Target, a bacterial nucleotidyltransferase domain protein: MSRTALELTTEEWRAYRPIQKPSEPQAEERFGQAWEIACRAARLLRERFGATRVVIFGSLAHRTRFHPWSDIDLAAWGIPAAQFYRAVAAVTGLTPDFEVSLVDPEGCRPAVQESIEREGVDL

Starting design, a 64-residue minibinder: MSAEERLAEELRRLVEEQAGNWNQETMERFVDLIEEKLDDPEAARRSFQLMLEMVREVNRRRRQ

The two are predicted to dock like this:
Amino acid sequence: MSRTALELTTEEWRAYRPIQKPSEPQAEERFGQAWEIACRAARLLRERFGATRVVIFGSLAHRTRFHPWSDIDLAAWGIPAAQFYRAVAAVTGLTPDFEVSLVDPEGCRPAVQESIEREGVDL
Amino acid sequence: MSAEERLAEELRRLVEEQAGNWNQETMERFVDLIEEKLDDPEAARRSFQLMLEMVREVNRRRRQ
Repeated sequence: MSRTALELTTEEWRAYRPIQKPSEPQAEERFGQAWEIACRAARLLRERFGATRVVIFGSLAHRTRFHPWSDIDLAAWGIPAAQFYRAVAAVTGLTPDFEVSLVDPEGCRPAVQESIEREGVDL
Repeated sequence: MSAEERLAEELRRLVEEQAGNWNQETMERFVDLIEEKLDDPEAARRSFQLMLEMVREVNRRRRQ
């Protein structure tokens, strides 16, 4: 009798809707879409902005931490400093469906640098 | 009104007008506009951040 909302079965969970979350198949579809966008971003960054290395990090790097509203977190090396925010603008324009974040690995916070180095996935 | 404030008003109008039609080229044109109107790198950075927030806000609205 002492069940909390967090202990609900999958079927009970779907009936409980304080904040709508997609089902497992919908979340898996969103994960694949996010990865496709990240690959397009990496190609753009290399071809238009001279990136020499592009890495996914954060929740997209770990399938189990990804949720449907997760950002796409990218780091890129080799982009001239004068062009960096233009590169941010370009990747932001790839999709309205995900927030794409692009960080400069040389100028980000230590915790972000550690995330990139420890768990980043090269594209 | 300062050049930065006038640009902010223009950016909001353009972002709302273009809602749903953004691509890499469109976003780079917003950067071109910022760089055309502002000589001060710090003002340009502020305007870029504002433009980015406007775009993200519109995108969030459309996802609901």

The site combined a helical face of the target, around Tyr85 to Thr92, with the loop and strand from Pro96 to Val100. Binder helix 2 presented acidic side chains to target Arg48 and Arg86, while helix 3 ran across target Val88 and Thr92 and brought arginines toward Glu99. Every structure here was predicted, and every binding outcome was inferred from those models without measurement. Each variant was made from the best design so far, the incumbent.

Against the starting design, the R63E variant lost on predicted affinity. Binder Arg63 had hydrogen-bonded to the backbone of target Pro96 and rested against Asp97, whereas glutamate only grazed them. Binder Glu28 also lost hold of target Arg86. A negative charge probably suited this acidic loop poorly.

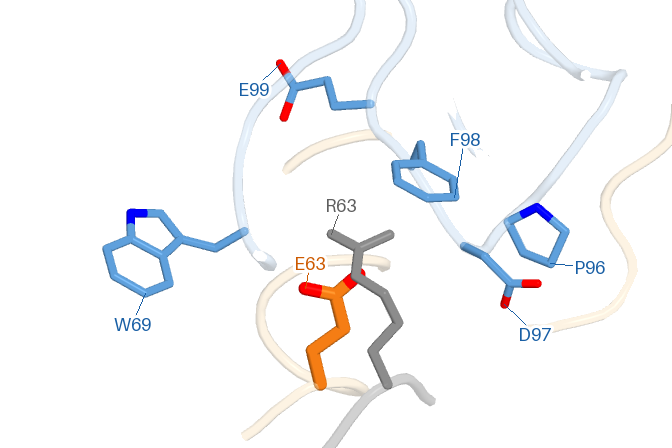
R63E, with the old side chain in gray, the new one in orange, and target Trp69 and Pro96 to Glu99 in blue. Only one of the repeated predictions is pictured each time, with dashes for its possible hydrogen bonds; the text follows the consensus of the predictions, so the two can differ.

With R63M, the binder's predicted affinity held about steady. Methionine gave up the contacts with target Pro96 and Asp97 and merely brushed Trp69, while binder Asn59 left target Pro96. The arginine therefore seemed replaceable by a neutral residue, though the tie left it in the incumbent.

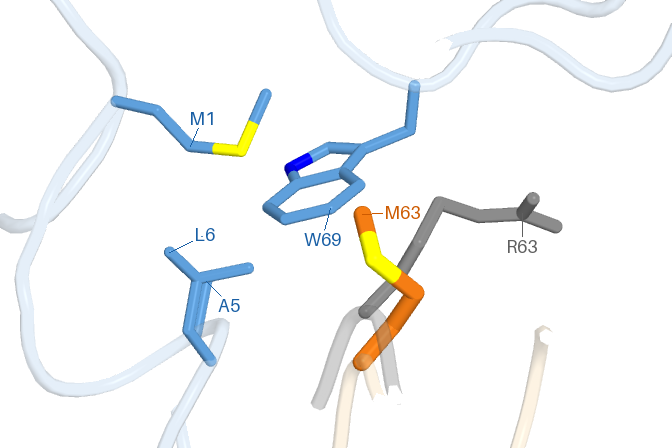
R63M near target Met1, Ala5, Leu6 and Trp69, with the old binder superimposed on the new pose.

When V55A was made, modelled binding was comparable. Binder Val55 had only skimmed target Thr92, so little was lost when alanine made no lasting contact. Elsewhere, binder Gln24 shifted from target Ala90 to Gly93, and binder Glu28 lost its packing and backbone hydrogen bond with target Arg86.

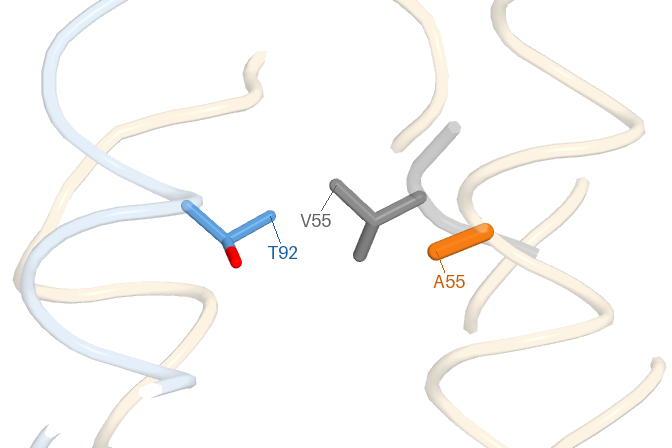
V55A beside target Thr92.

Once R60K was made, the binder was predicted to grip more loosely than the incumbent. Binder Arg60 had formed a salt bridge with target Glu99, which lysine scarcely reached. Positive charge alone appeared insufficient, perhaps because the pairing needed arginine's longer reach and broad guanidinium group.

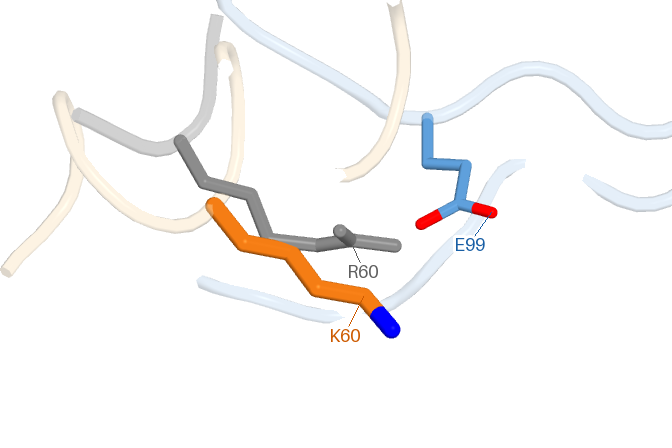
R60K beside target Glu99.

Under M27R, computed affinity went down sharply. Binder Met27 had lain against target Ala89 and Thr92, and the variant could not be placed on the target with confidence. The likely cause was the cost of burying a charge against a largely nonpolar patch.

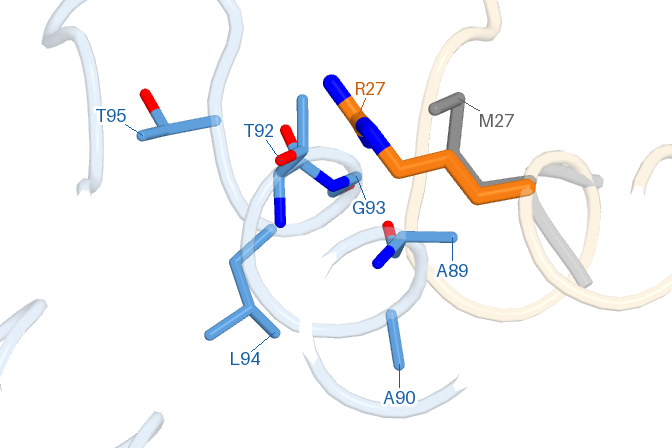
R27 of the M27R variant, laid onto the earlier pose, near target Ala89, Ala90 and Thr92 to Thr95.

D32E left the binder holding less tightly in the prediction. The salt bridge from binder Asp32 to target Arg86 disappeared, and glutamate found no stable partner. Binder Gln24 also left target Ala90, and binder Glu28 loosened on Arg86. With the charge unchanged, the extra methylene may have misplaced the carboxylate.

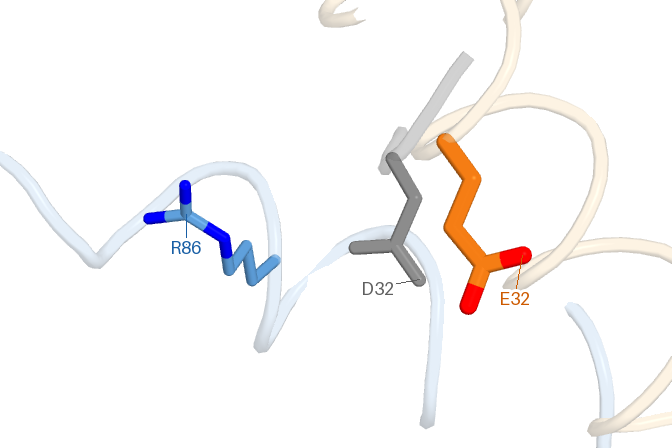
D32E beside target Arg86.

Against the incumbent, the L52Q variant lost heavily on predicted affinity. Binder Leu52 had nestled against target Val88 and Thr92, but with glutamine no reliable binding arrangement emerged. A polar amide was presumably a poor substitute for hydrocarbon against those methyl-bearing side chains.

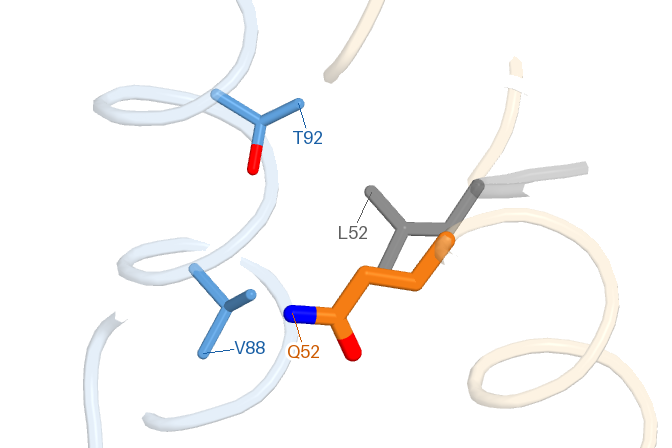
L52Q with target Val88 and Thr92.

The binder was modified through F48Y, and its expected affinity stayed about level. Binder Phe48 had contacted target Tyr85 and Val88, while tyrosine retained only Tyr85. Keeping an aromatic ring there seemed sufficient, and the hydroxyl brought no evident benefit.

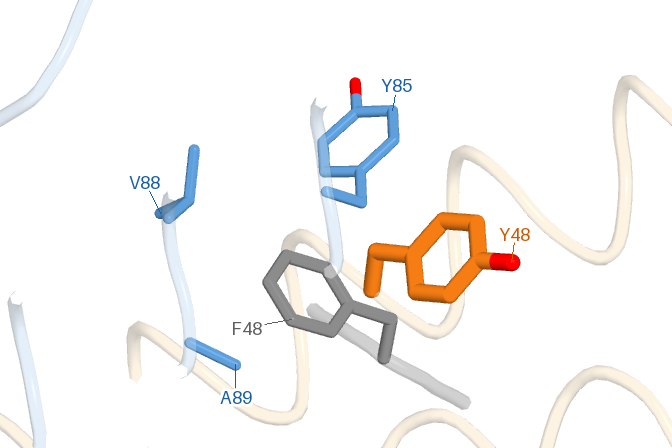
F48Y with target Tyr85, Val88 and Ala89.

With E28Y in place, binding was predicted to be poorer. Binder Glu28 had bridged to target Arg48 and Arg86, hydrogen-bonded to the latter, and leaned on Arg86 and Ala90. Tyrosine kept only Ala90, although binder Gln24 gained contact with target Gly93. The bulky ring may have fitted badly between the arginines, but this swap could not separate size from charge.

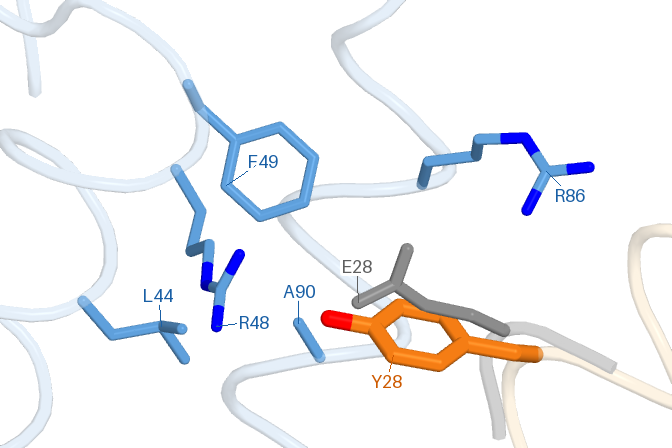
E28Y among target Leu44, Arg48, Phe49, Arg86 and Ala90.

Once M27L was made, the modelled grip was looser than the incumbent's. Leucine preserved the contacts with target Ala89 and Thr92 and added Gly93, but binder Glu28 lost its salt bridge and backbone hydrogen bond with target Arg86. Hydrophobicity alone seemed inadequate, and a branched side chain may have seated the helix less well than flexible methionine.

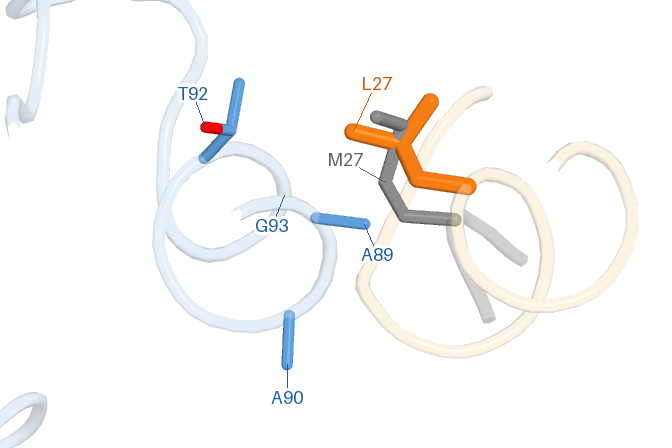
M27L with target Ala89, Ala90, Thr92 and Gly93.

Under R60D, predicted affinity went down. The salt bridge to target Glu99 gave way to a close approach of like charges, which probably repelled. Binder Leu52 also left target Thr92, and binder Arg56 and Glu28 lost hydrogen bonds to target Val100 and Arg86, respectively. A new backbone bond from binder Gln24 to target Gly93 did not compensate.

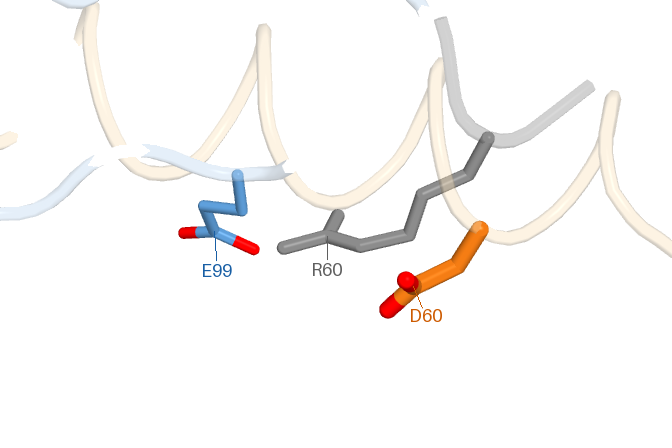
R60D beside target Glu99.

A44R left the binder holding more tightly in the prediction, and this variant became the incumbent. Neither alanine nor arginine at binder position 44 touched the target consistently, so the contacts did not explain the gain.

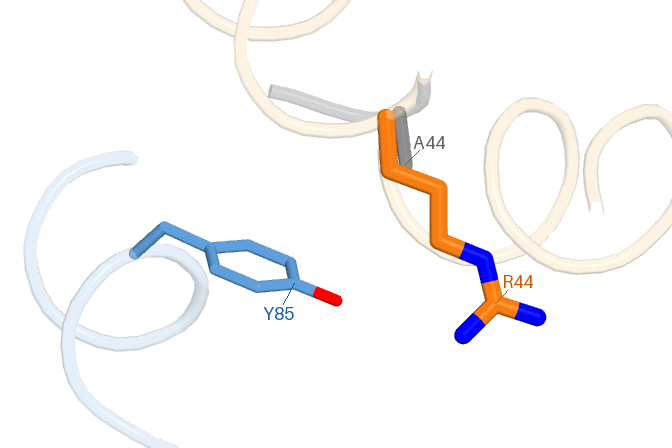
A44R with target Tyr85.

Against that new incumbent, the W22L variant won on predicted affinity and was carried forward together with A44R. In this binder loop, both tryptophan and leucine only grazed target Gly93. Nearby binder Gln24, however, gained a backbone-to-backbone hydrogen bond with Gly93 and settled against target Gly93 and Leu94. Removing the large indole may have let the start of helix 2 sit closer.

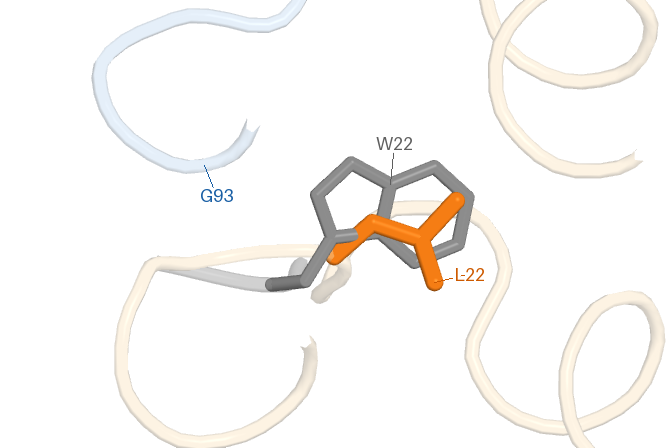
W22L beside target Gly93.

The binder was next modified through V55I, and its computed affinity fell steeply. Isoleucine, like valine, hardly met target Thr92. Binder Val31 and Glu35 gained contacts with target Tyr85, as did binder Phe48 with target Ala89. Meanwhile binder Arg45 left Tyr85, binder Glu28 stopped packing against target Arg86, and binder Arg63 lost a salt bridge that the incumbent made to target Glu99. Extra bulk may have disturbed the binder's helix packing, but the contacts did not clearly account for so large a loss.

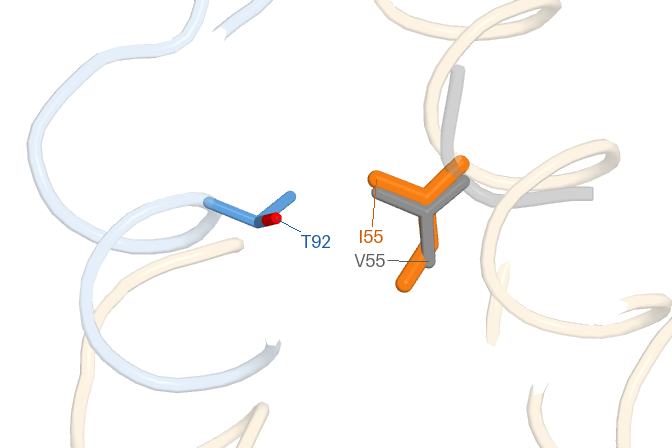
V55I beside target Thr92.

When R45Y was made, expected binding was comparable, and the incumbent stayed. Binder Arg45 had rested on target Tyr85, whereas tyrosine made no persistent contact, and binder Gln24 lost its packing against target Gly93. Neither contact appeared essential.

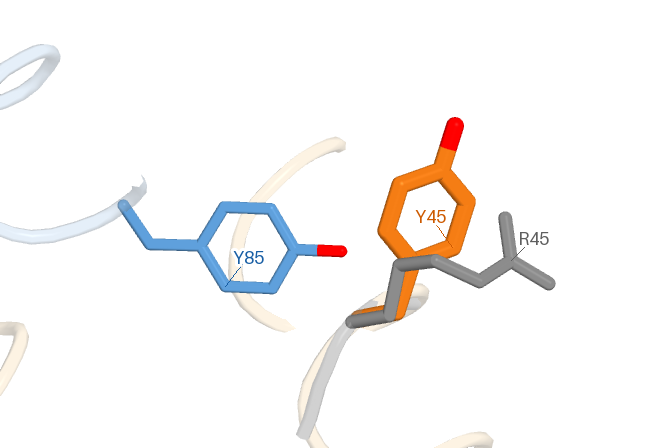
R45Y beside target Tyr85.

Once L52I was made, the binder was predicted to grip about as tightly as the incumbent. Isoleucine covered target Val88 and Thr92, as leucine had. Taken with the glutamine result, this suggested that nonpolar character mattered more here than the position of the branch.

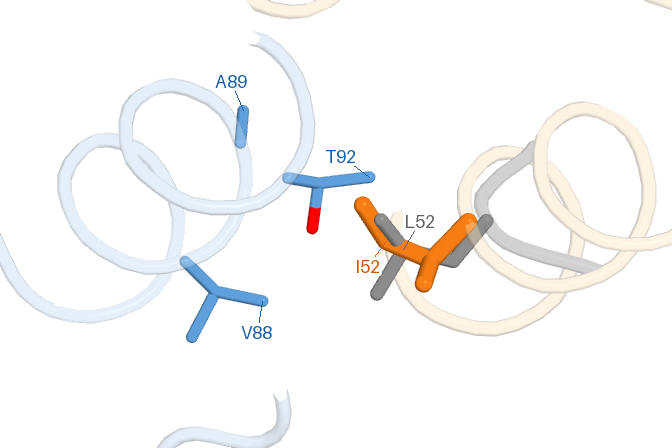
L52I with target Val88, Ala89 and Thr92.

Under E28Q, modelled affinity held about steady. Glutamine surrendered the salt bridges to target Arg48 and Arg86 and only brushed those residues. The charge thus seemed dispensable, pointing to bulk or shape as the trouble with tyrosine. The changes around target Tyr85, Ala89 and Glu99 seen with V55I recurred here, which made them an unlikely explanation for that variant's loss.

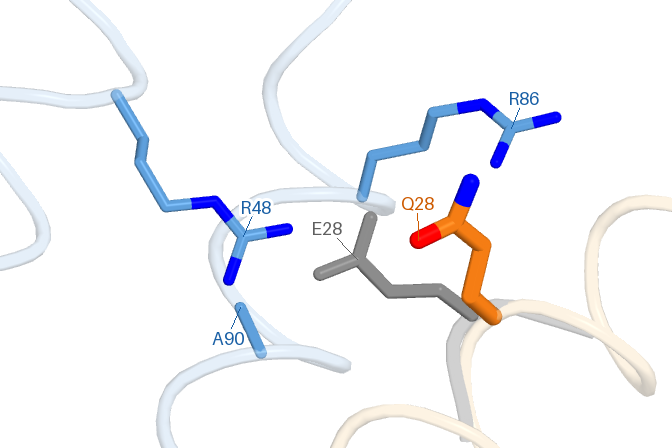
E28Q with target Arg48, Arg86 and Ala90.

Q24M left predicted binding about as tight, and the swap was not kept. Methionine retained the contacts of binder Gln24 with target Ala90, Gly93 and Leu94, including the backbone hydrogen bond to Gly93, and also reached Leu44. Binder Glu28 lost its packing and salt bridge with target Arg86. The broader nonpolar contact brought no net advantage.

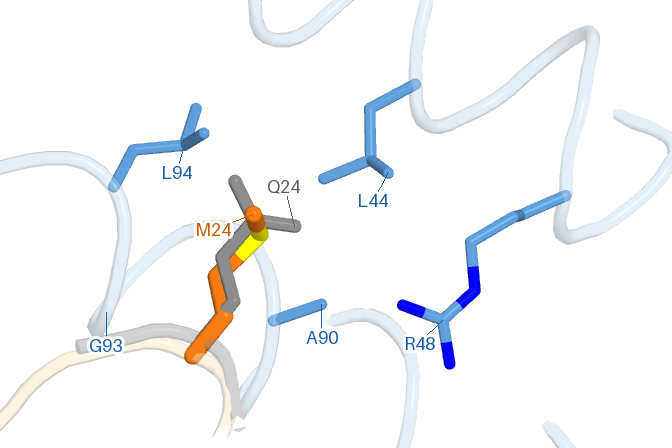
Q24M among target Leu44, Arg48, Ala90, Gly93 and Leu94.

The best design overall was W22L+A44R, which had a confidently modelled interface and was predicted to bind far better than the start: MSAEERLAEELRRLVEEQAGNLNQETMERFVDLIEEKLDDPEARRRSFQLMLEMVREVNRRRRQ

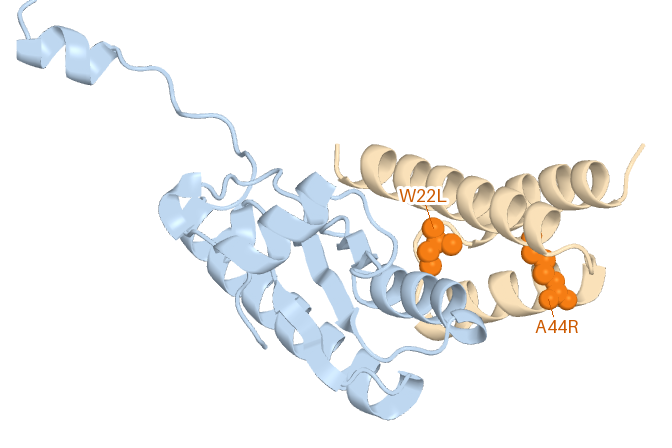
The final complex, with the target in pale blue, the binder in pale orange, and the W22L+A44R side chains as orange spheres.

The predictions favored a binder with a nonpolar center: flexible methionine at position 27 against target Ala89 and Thr92, and leucine or isoleucine at 52 against target Val88 and Thr92. Around it they favored closely fitted charge pairs, binder Asp32 with target Arg86 and binder Arg60 with target Glu99, where even swaps of the same charge lost ground. They also preferred leucine to tryptophan at binder position 22, alongside a backbone bond from position 24 to target Gly93, and arginine to alanine at 44, for reasons that remained unclear.

The binder had more latitude elsewhere, accepting glutamine or methionine at 24, glutamate or glutamine at 28, arginine or tyrosine at 45, phenylalanine or tyrosine at 48, and arginine or methionine at 63. Its Val31, Glu35, Arg56 and Asn59 also lined the interface but were never varied. The predictions weighed most heavily against arginine at 27, glutamine at 52 and isoleucine at 55, and also disfavored leucine at 27, a bulky ring at 28, and acidic side chains at 60 or 63 facing the target's acidic loop.